# Designing a nanobody against ribonuclease VapC

Our target is the bacterial ribonuclease VapC.

Target sequence: MTVAPTHLLDTSVYSQVLKPRPLPSVVRRWQQLGDDRLAISSICEAELLYGLALRGSERLYASYERALKDRLRMFAVDRAVAVAFAASKAAQREKGRMVADLDLLIAATAKAHGLVVATTNAKHFNLLEGLAVEDWSQ

Starting nanobody, numbered sequentially rather than by an antibody scheme: EVQLVESGGGLVQPGGSLRLSCVGSGRTFNKFAVGWYRQAPGQEPEFLARIRTSGVAYYADSVKGRFTISRDLAKSTVYLQMDYLKPEDTAVYYCNALLFGPAYDAWGQGTQVTVSS

Backbone model:
């Protein structure tokens, strides 16, 4: 019926839209998949908006409104995501690993919805079990 | 490659209506959101509306309730229905396909809308 997302973008990919010279690999993969195959978490949106707030640029915020705001499907941190996050964080702590909470929440969103994480920072996600990750830096 | 052609502009009296069309070429046009913008002389482009391939639409506050964006994927066409037009709506209207970001988006040549008695 409708096209379902297959990929969840992390902030490193999502923010490329606003860069003057985005990575060609990100542009190519985004265009190959199309908007309907791509999603973000509310965490990714929060991280992007925080970056805009730090810059305080009216022009950059206008670019966000033109190019990103309400463009992609966005998944909230609901109970399923919270459950996946708690399990992943506990597992990482047992292994003595420190993964940033925001990355864990993005990964948990992907796990809860069966999505592939698209990132330019695959190292942040590669240690997380049960997570499909694509490196869009190359 | 995506190419866009706007049509439907013209002269209309205050309170009147116009329907703009944006016809896309290329097989990727239907994969991306399409937006409508307008630009009056000496001003920055103003975002008006955007529609996803699913048909979900988003509107700027300035036109909400007066403008309606819609999409026909079979015809590779996006429409902007503009009702209750005012003189301040006078501008060149552009559609764009959001292929990625500002450096990569496809834009049409624009269609003039003039609201005047």
């Amino acid at each position: 019926m409708t096209v379902a997302p297959t990929h969840l973008l992390d902030t490193s990919v999502y923010s490329q839209v606003l860069k003057p010279r985005p990575l060609p690999s990100v542009v190519r993969r985004w265009q190959q998949l199309g908007d309907d195959r791509l999603a973000i978490s509310s965490i990714c949106e929060a991280e992007l908006l925080y970056g805009l707030a730090l810059r305080g640029s009216e022009r950059l915020y206008a670019s966000y409104e033109r190019a990103l705001k309400d463009r992609l499907r966005m998944f909230a941190v609901d109970r399923a995501v919270a459950v996946a996050f708690a399990a992943s964080k506990a597992a990482q702590r047992e292994k003595g690993r420190m993964v940033a909470d925001l990355d864990l929440l993005i990964a948990a969103t992907a796990k809860a919805h069966g999505l592939v994480v698209a990132t330019t920072n695959a190292k942040h996600f590669n240690l997380l079990e049960g997570l499909a990750v694509e490196d869009w830096s190359q | 490659e995506v190419q866009l052609v706007e049509s439907g502009g013209g002269l209309v009296q205050p309170g009147g209506s116009l329907r703009l069309s944006c016809v896309g070429s290329g097989r990727t046009f239907n994969k991306f959101a399409v937006g409508w913008y307008r630009q009056a002389p000496g001003q920055e482009p103003e975002f008006l509306a955007r529609i996803r391939t699913s048909g979900v639409a988003y509107y700027a506050d300035s036109v909400k309730g007066r403008f309606t964006i819609s999409r026909d994927l079979a015809k590779s066409t996006v429409y902007l229905q503009m009702d209750y037009l005012k003189p301040e709506d006078t501008a060149v209207y552009y559609c764009n396909a959001l292929l990625f970001g500002p450096a990569y988006d496809a834009w049409g040549q624009g269609t003039q809308v003039t609201v005047s008695s």

Every structure and binding effect here is a computer prediction, not a measurement.

## CDR1 and its neighboring loops

We begin with K to R at position 31 and F to Y at 32 in CDR1, T to H at 53 in CDR2, and L to G at 99 in CDR3. The variant scores far below the starting design, which remains our reference, the best design so far.

In that reference, binder K31 hydrogen-bonds to the backbone of target Q32 and D35, F32 rests against target Q31 and G34, and T53 hydrogen-bonds to target D36. The variant cannot be placed reliably, so we cannot see which interaction gives way.

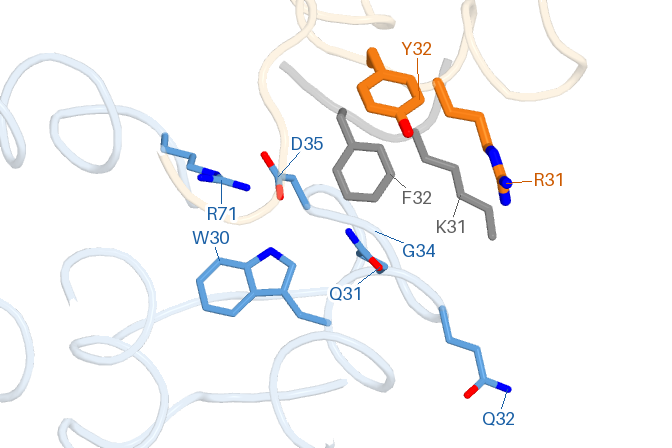
K to R at position 31 and F to Y at 32 near target Q31, Q32, G34 and D35, with old side chains gray, new ones orange and target residues blue. Dashes in these pictures mark polar contacts in a single prediction; some don't hold up in repeat predictions, and the text doesn't count them.

Round two tries S to G at position 54 in CDR2 and Y to F at 104 in CDR3. Predicted affinity is about the same, and we keep the reference. Position 54 only grazes the target either way. Binder F104 lies against target P22 and V27 just as the tyrosine does, suggesting that the hydroxyl adds little.

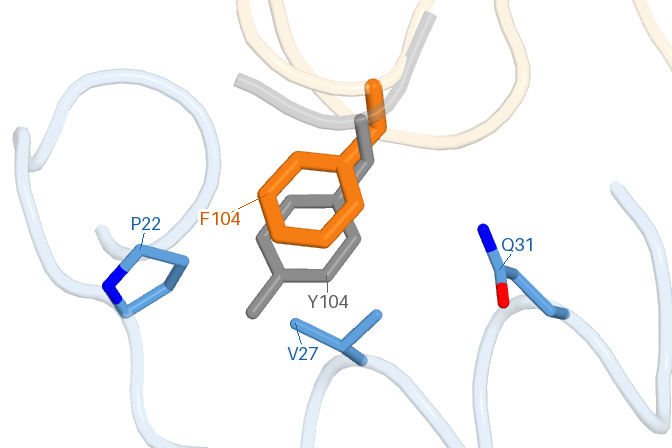
Y to F at position 104, beside target P22, V27 and Q31.

Next come A to P at position 33 in CDR1, and L to P at 99 and D to E at 105 in CDR3. This is expected to be a stronger binder, and it becomes the reference.

Proline has no backbone NH, and binder P33 trades a backbone hydrogen bond to target D35 for packing against target R71. Binder P99 meets target Q31, while the longer E105 reaches target R66 to form a salt bridge. Elsewhere, binder P102 gains contact with target A67, though F32 and Y37 lose some packing. The prolines may also stiffen the loops, but we cannot divide the credit.

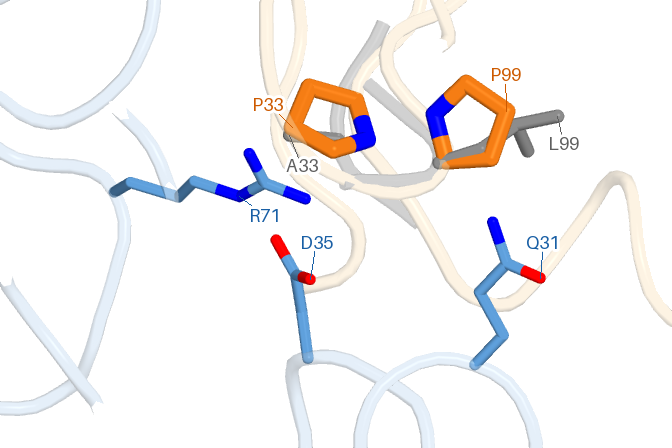
L to P at position 99 and A to P at 33, with target Q31, D35 and R71.

## The CDR3 tip and the CDR2 flank

In round four, we change F to D at position 100 and Y to T at 104. Predicted affinity is much lower, and neither mutation stays.

Binder F100 normally nestles among target Q16, V17, P22, V26, V27 and W30, while its backbone hydrogen-bonds to target R71. The variant has no dependable model, but burying a charge in this largely hydrophobic pocket should be costly. Threonine would also cover less of target P22 and V27.

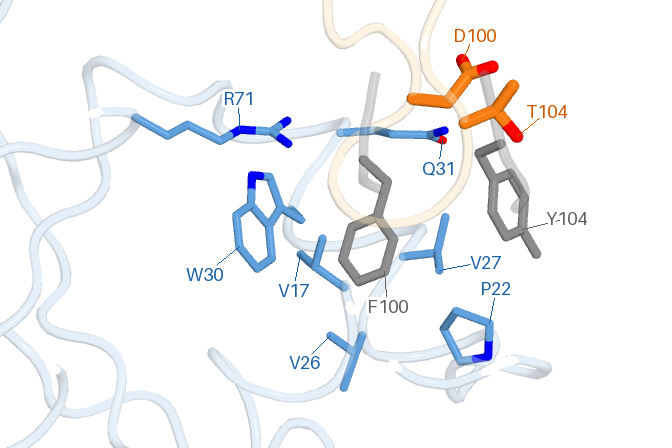
F to D at position 100 and Y to T at 104, among target V17, P22, V26, V27 and W30.

Now take Y to D at position 58 in CDR2 and G to I at 101 in CDR3. The pair scores far below the reference and is dropped.

Binder Y58 touches target D70 and hydrogen-bonds to its backbone, so an aspartate could bring like charges together. Binder G101 just brushes target V17, and isoleucine might crowd that spot. Both ideas are inferences, since the variant's placement is uncertain.

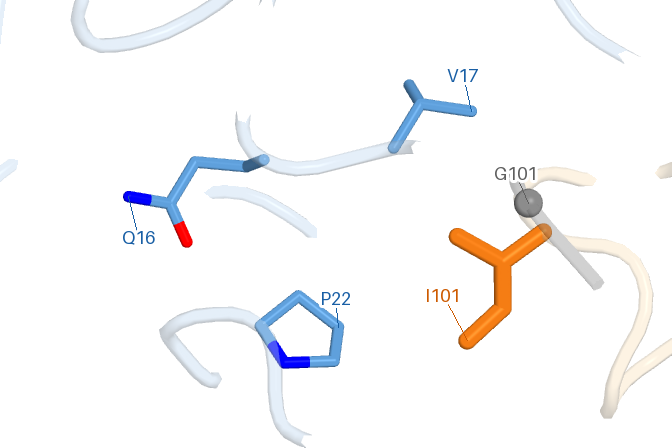
G to I at position 101, near target Q16, V17 and P22.

Round six combines R to W at position 50 and R to H at 52 in CDR2 with F to D at 100 and E to W at 105. The set is predicted to destabilize the complex greatly, so the reference stands.

Binder R50 and R52 hydrogen-bond to the backbone of target R66 and D70, respectively. The variant removes those side chains, the pocket's phenyl ring and the salt bridge's acid together. No trustworthy arrangement emerges to separate their effects.

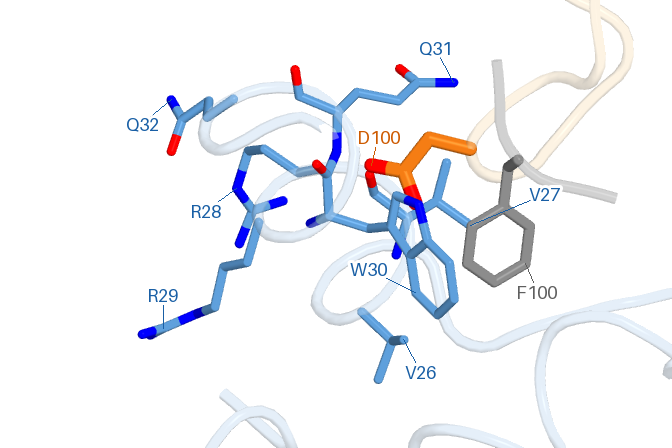
F to D at position 100, with the variant laid onto the earlier design's pose, near target V26, V27 and W30.

What about R to Y at position 50 with G to H at 101? This is expected to be a much weaker binder, and we leave it behind. Binder R50 sits near the like charge of target R66, so replacing it could relieve repulsion. Losing its hydrogen bond or enlarging position 101 may outweigh that, although the modelled complex is too uncertain to tell.

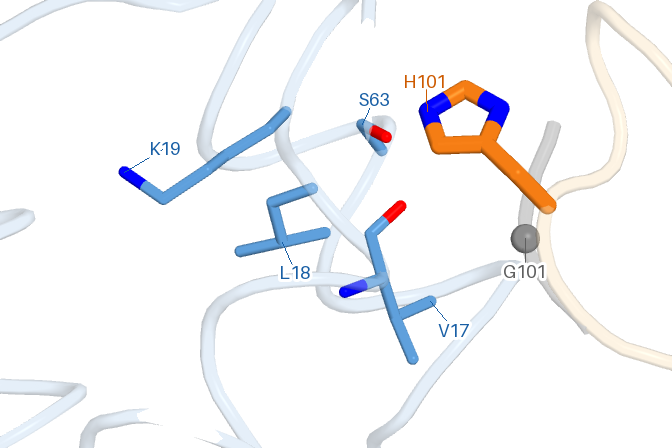
G to H at position 101, with target V17, L18, K19 and S63.

Round eight brings F to Y at position 32, A to G at 103 and Y to K at 104. Predicted affinity is far lower, and the reference holds.

Binder F32 and A103 make only glancing contact in the reference, whereas Y104 covers target P22 and V27. A charged lysine probably suits that nonpolar patch poorly, and glycine may loosen the loop, but we have no reliable structure to check.

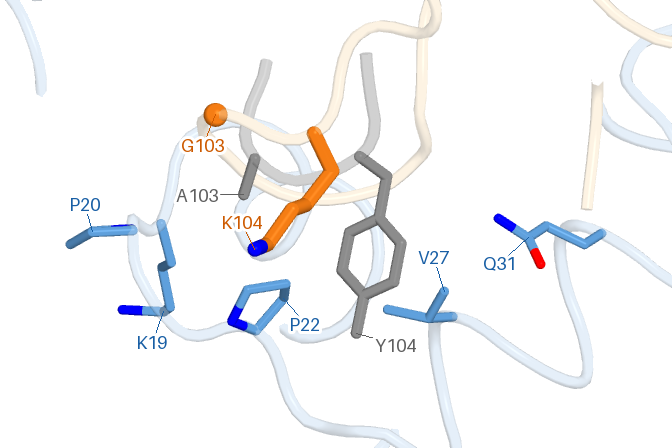
Y to K at position 104 and A to G at 103, overlaid on the earlier design's pose beside target K19, P20, P22 and V27.

## CDR2 and the target's aspartates

We turn to T to S at position 53 and Y to R at 58. The variant scores above the reference and takes its place.

Binder S53 keeps the hydrogen bond to target D36. R58 gives up the tyrosine's contacts with target D70 and finds no lasting partner in this model, and binder P99 eases away from target Q31. Arginine may suit the acidic neighborhood, but the contacts do not explain the gain.

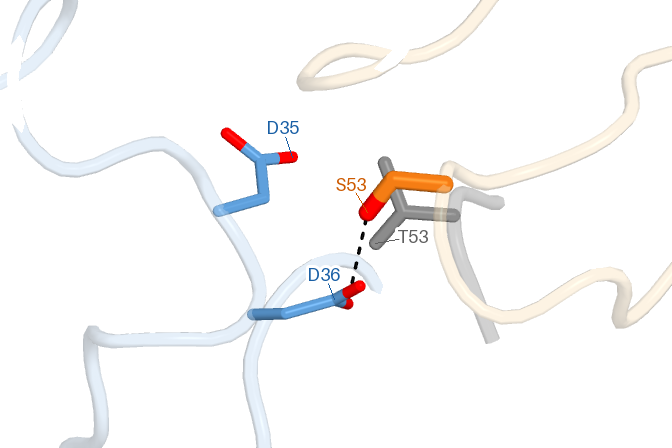
T to S at position 53, beside target D35 and D36.

Round ten makes the reverse mutation, S to T at position 53, along with G to S at 101. Predicted affinity is lower, so S53 and G101 stay.

The hydrogen bond to target D36 survives, binder S101 now presses against target V17, and further packing appears elsewhere. More contact, then, need not mean a better prediction. Perhaps the loop prefers glycine's backbone freedom, though position 53 could also contribute.

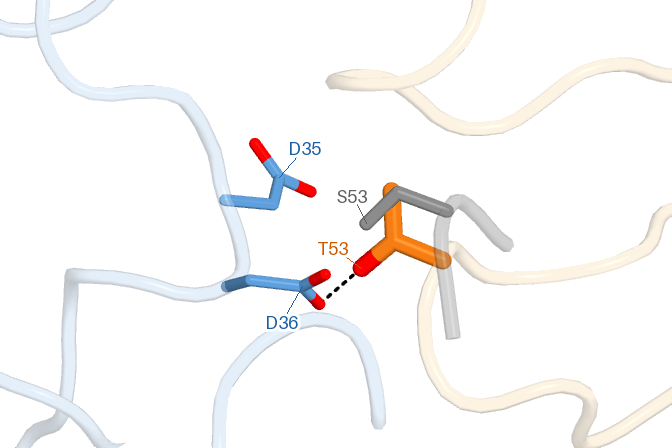
S to T at position 53, beside target D35 and D36.

## The hydrophobic pocket and its surroundings

Here we have P to K at position 33, F to Y at 100 and E to N at 105. Together they are predicted to destabilize the complex severely, and none is kept.

Lacking a credible placement, we reason from the reference. Lysine would put a positive charge near target R71, tyrosine would push a hydroxyl into the pocket, and asparagine cannot form the salt bridge to target R66.

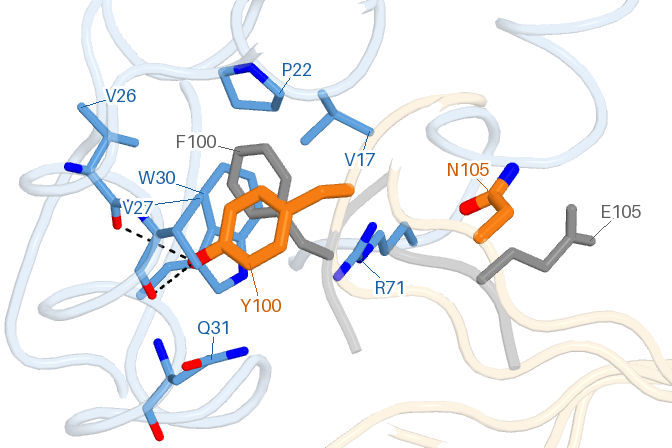
F to Y at position 100 and E to N at 105, with target V17, P22, V27, W30 and R71.

Round twelve pairs K to D at position 31 with P to S at 99. It scores far below the reference and is set aside.

Binder D31 retains the backbone hydrogen bond with target D35 but loses the lysine's contacts with target Q32 and G34. It also brings negative charge toward target D35 and D36. Binder S99 gains a hydrogen bond to target Q31, apparently too little to offset those changes or the loss of proline's rigidity.

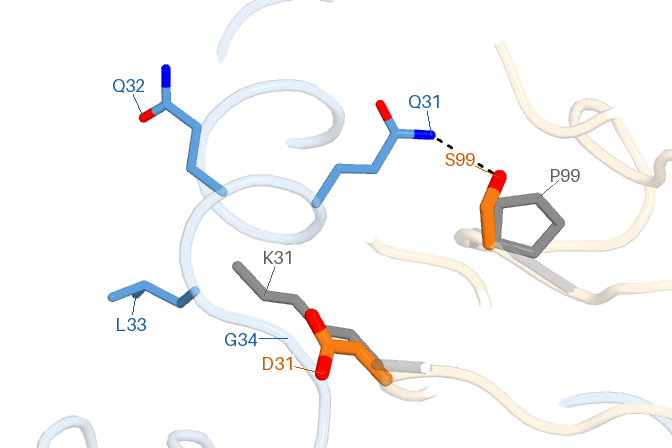
K to D at position 31 and P to S at 99, near target Q31, Q32, L33 and G34.

Within CDR3, we now try F to Y at position 100, G to L at 101, Y to W at 104 and E to Y at 105. The result is expected to be a far weaker binder, leaving the reference unchanged. Each side chain grows, and the charge that pairs with target R66 disappears. Crowding around the pocket is plausible, but the variant's contacts remain unresolved.

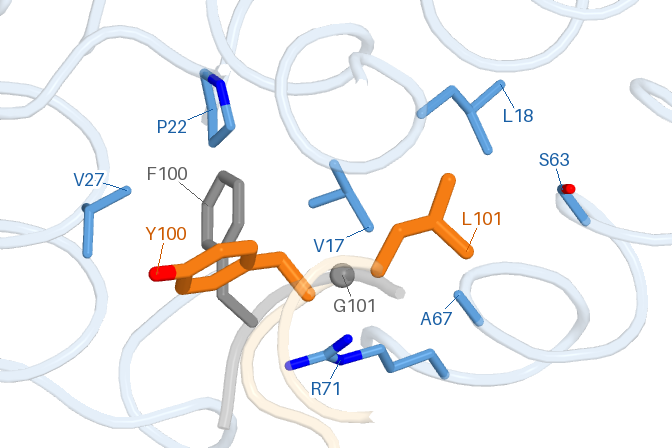
F to Y at position 100 and G to L at 101, among target V17, L18, P22, V27 and A67.

Round fourteen changes R to F at position 52 and V to I at 56 in CDR2, plus P to L at 102 and Y to L at 104 in CDR3. Predicted affinity is higher, and this becomes the reference.

Binder L102 spreads across target S63, R66 and A67 on a helix, where proline reached only A67. Binder L104 largely withdraws from the surface, while its neighbor A103 settles against target P20 and P22. Binder F52 keeps the packing against target D70 and R71 without arginine's hydrogen bond, and I56 makes no persistent contact. Binder K31 loses its bond to target Q32. A better nonpolar fit along CDR3 is a reasonable reading, though no mutation is tested alone.

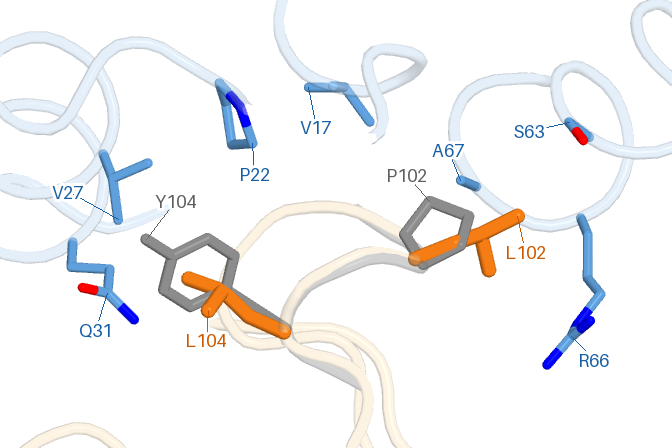
P to L at position 102 and Y to L at 104, with target P22, V27, S63, R66 and A67.

Consider K to Y at position 31 and F to V at 100. This variant scores far below the reference, and we discard it.

The smaller V100 still touches target V17, V27 and W30, but loses target Q16, P22 and V26 and the backbone bond to R71. Binder Y31 loses the backbone bond to target D35, and binder L102 and A103 shed packing too. An underfilled pocket and a looser CDR1 may both matter.

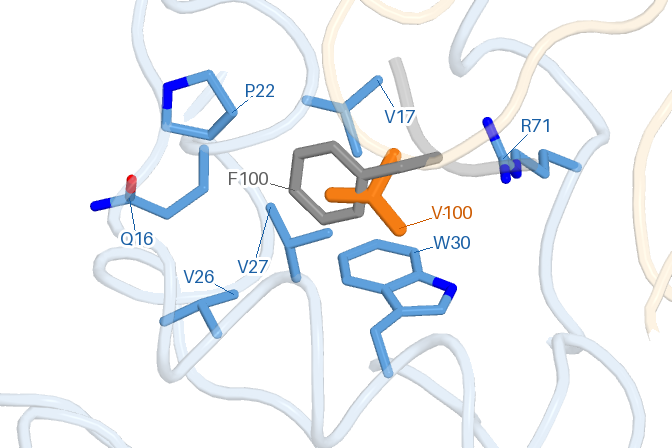
F to V at position 100, among target Q16, V17, P22, V26, V27 and W30.

Round sixteen tests F to I at position 52, F to W at 100 and L to F at 104. These are predicted to destabilize the complex, and we retain the reference.

Binder W100 keeps most pocket contacts but misses target V26, and I52 loses target D70. Although binder F104 reaches target V27 and CDR2 gains other contacts, L98 and A103 lose packing. The larger indole may be shifting the loop.

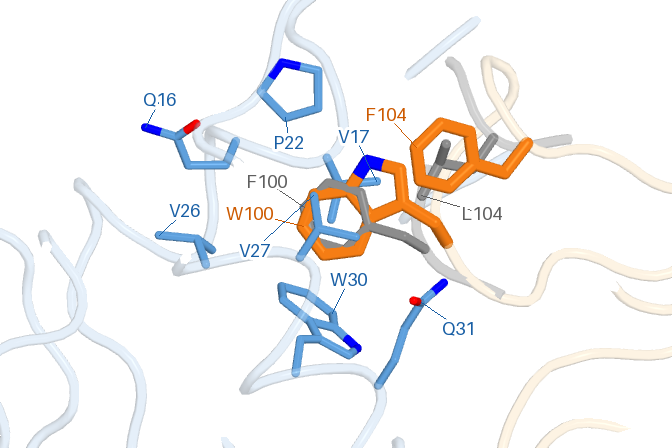
F to W at position 100 and L to F at 104, with target V17, P22, V26, V27 and W30.

Then we try F to Y at position 32 and F to L at 100. Predicted affinity is lower, so neither carries forward.

Either ring at position 32 only skims target D35 and R71. Binder L100 holds target V17, P22 and W30 and the backbone bond to R71, but loses target Q16, V26 and V27. Incomplete filling of the pocket seems the likelier cause, though the pair does not isolate it.

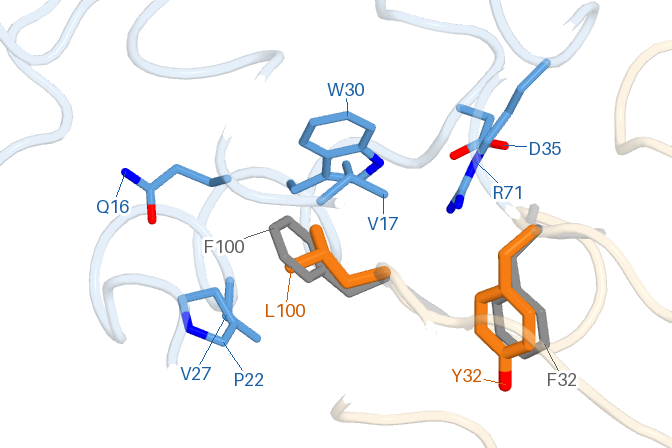
F to L at position 100 and F to Y at 32, with target V17, P22, W30, D35 and R71.

## The whole interface

Our best design comes from round fourteen and also carries the mutations of rounds three and nine. It scores far above the start, and its interface is modelled with confidence.

Final sequence: EVQLVESGGGLVQPGGSLRLSCVGSGRTFNKFPVGWYRQAPGQEPEFLARIFSSGIARYADSVKGRFTISRDLAKSTVYLQMDYLKPEDTAVYYCNALPFGLALEAWGQGTQVTVSS

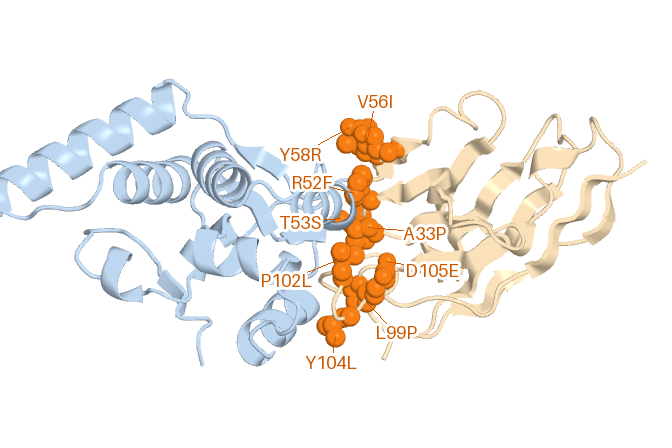
The whole final complex, with the target pale blue, the binder pale orange and side chains that differ from the start as orange spheres.

So what does VapC want from a binder? The predictions favor phenylalanine at position 100, filling the pocket around target V17, P22, V26, V27 and W30, with the backbones of binder L98 and F100 bonding to target R71. Around it, they favor glycine at 101, leucine at 102 against the helix, and alanine at 103 beside target P20 and P22. Position 104 accommodates tyrosine, phenylalanine or leucine in the combinations that hold up.

Farther out, the preferred design sets binder P33 and F52 against target R71, and binder K31 against target G34 and D35. Its charges are largely complementary: binder E105 pairs with target R66, which also hydrogen-bonds to framework Y37, and in this model binder R58 does form a salt bridge with target D70.

The predictions disfavor smaller, larger or more polar replacements for F100, added bulk at 101, threonine or lysine at 104, and losing K31 or E105. Because the mutations always come in groups, these preferences are inferences from combinations.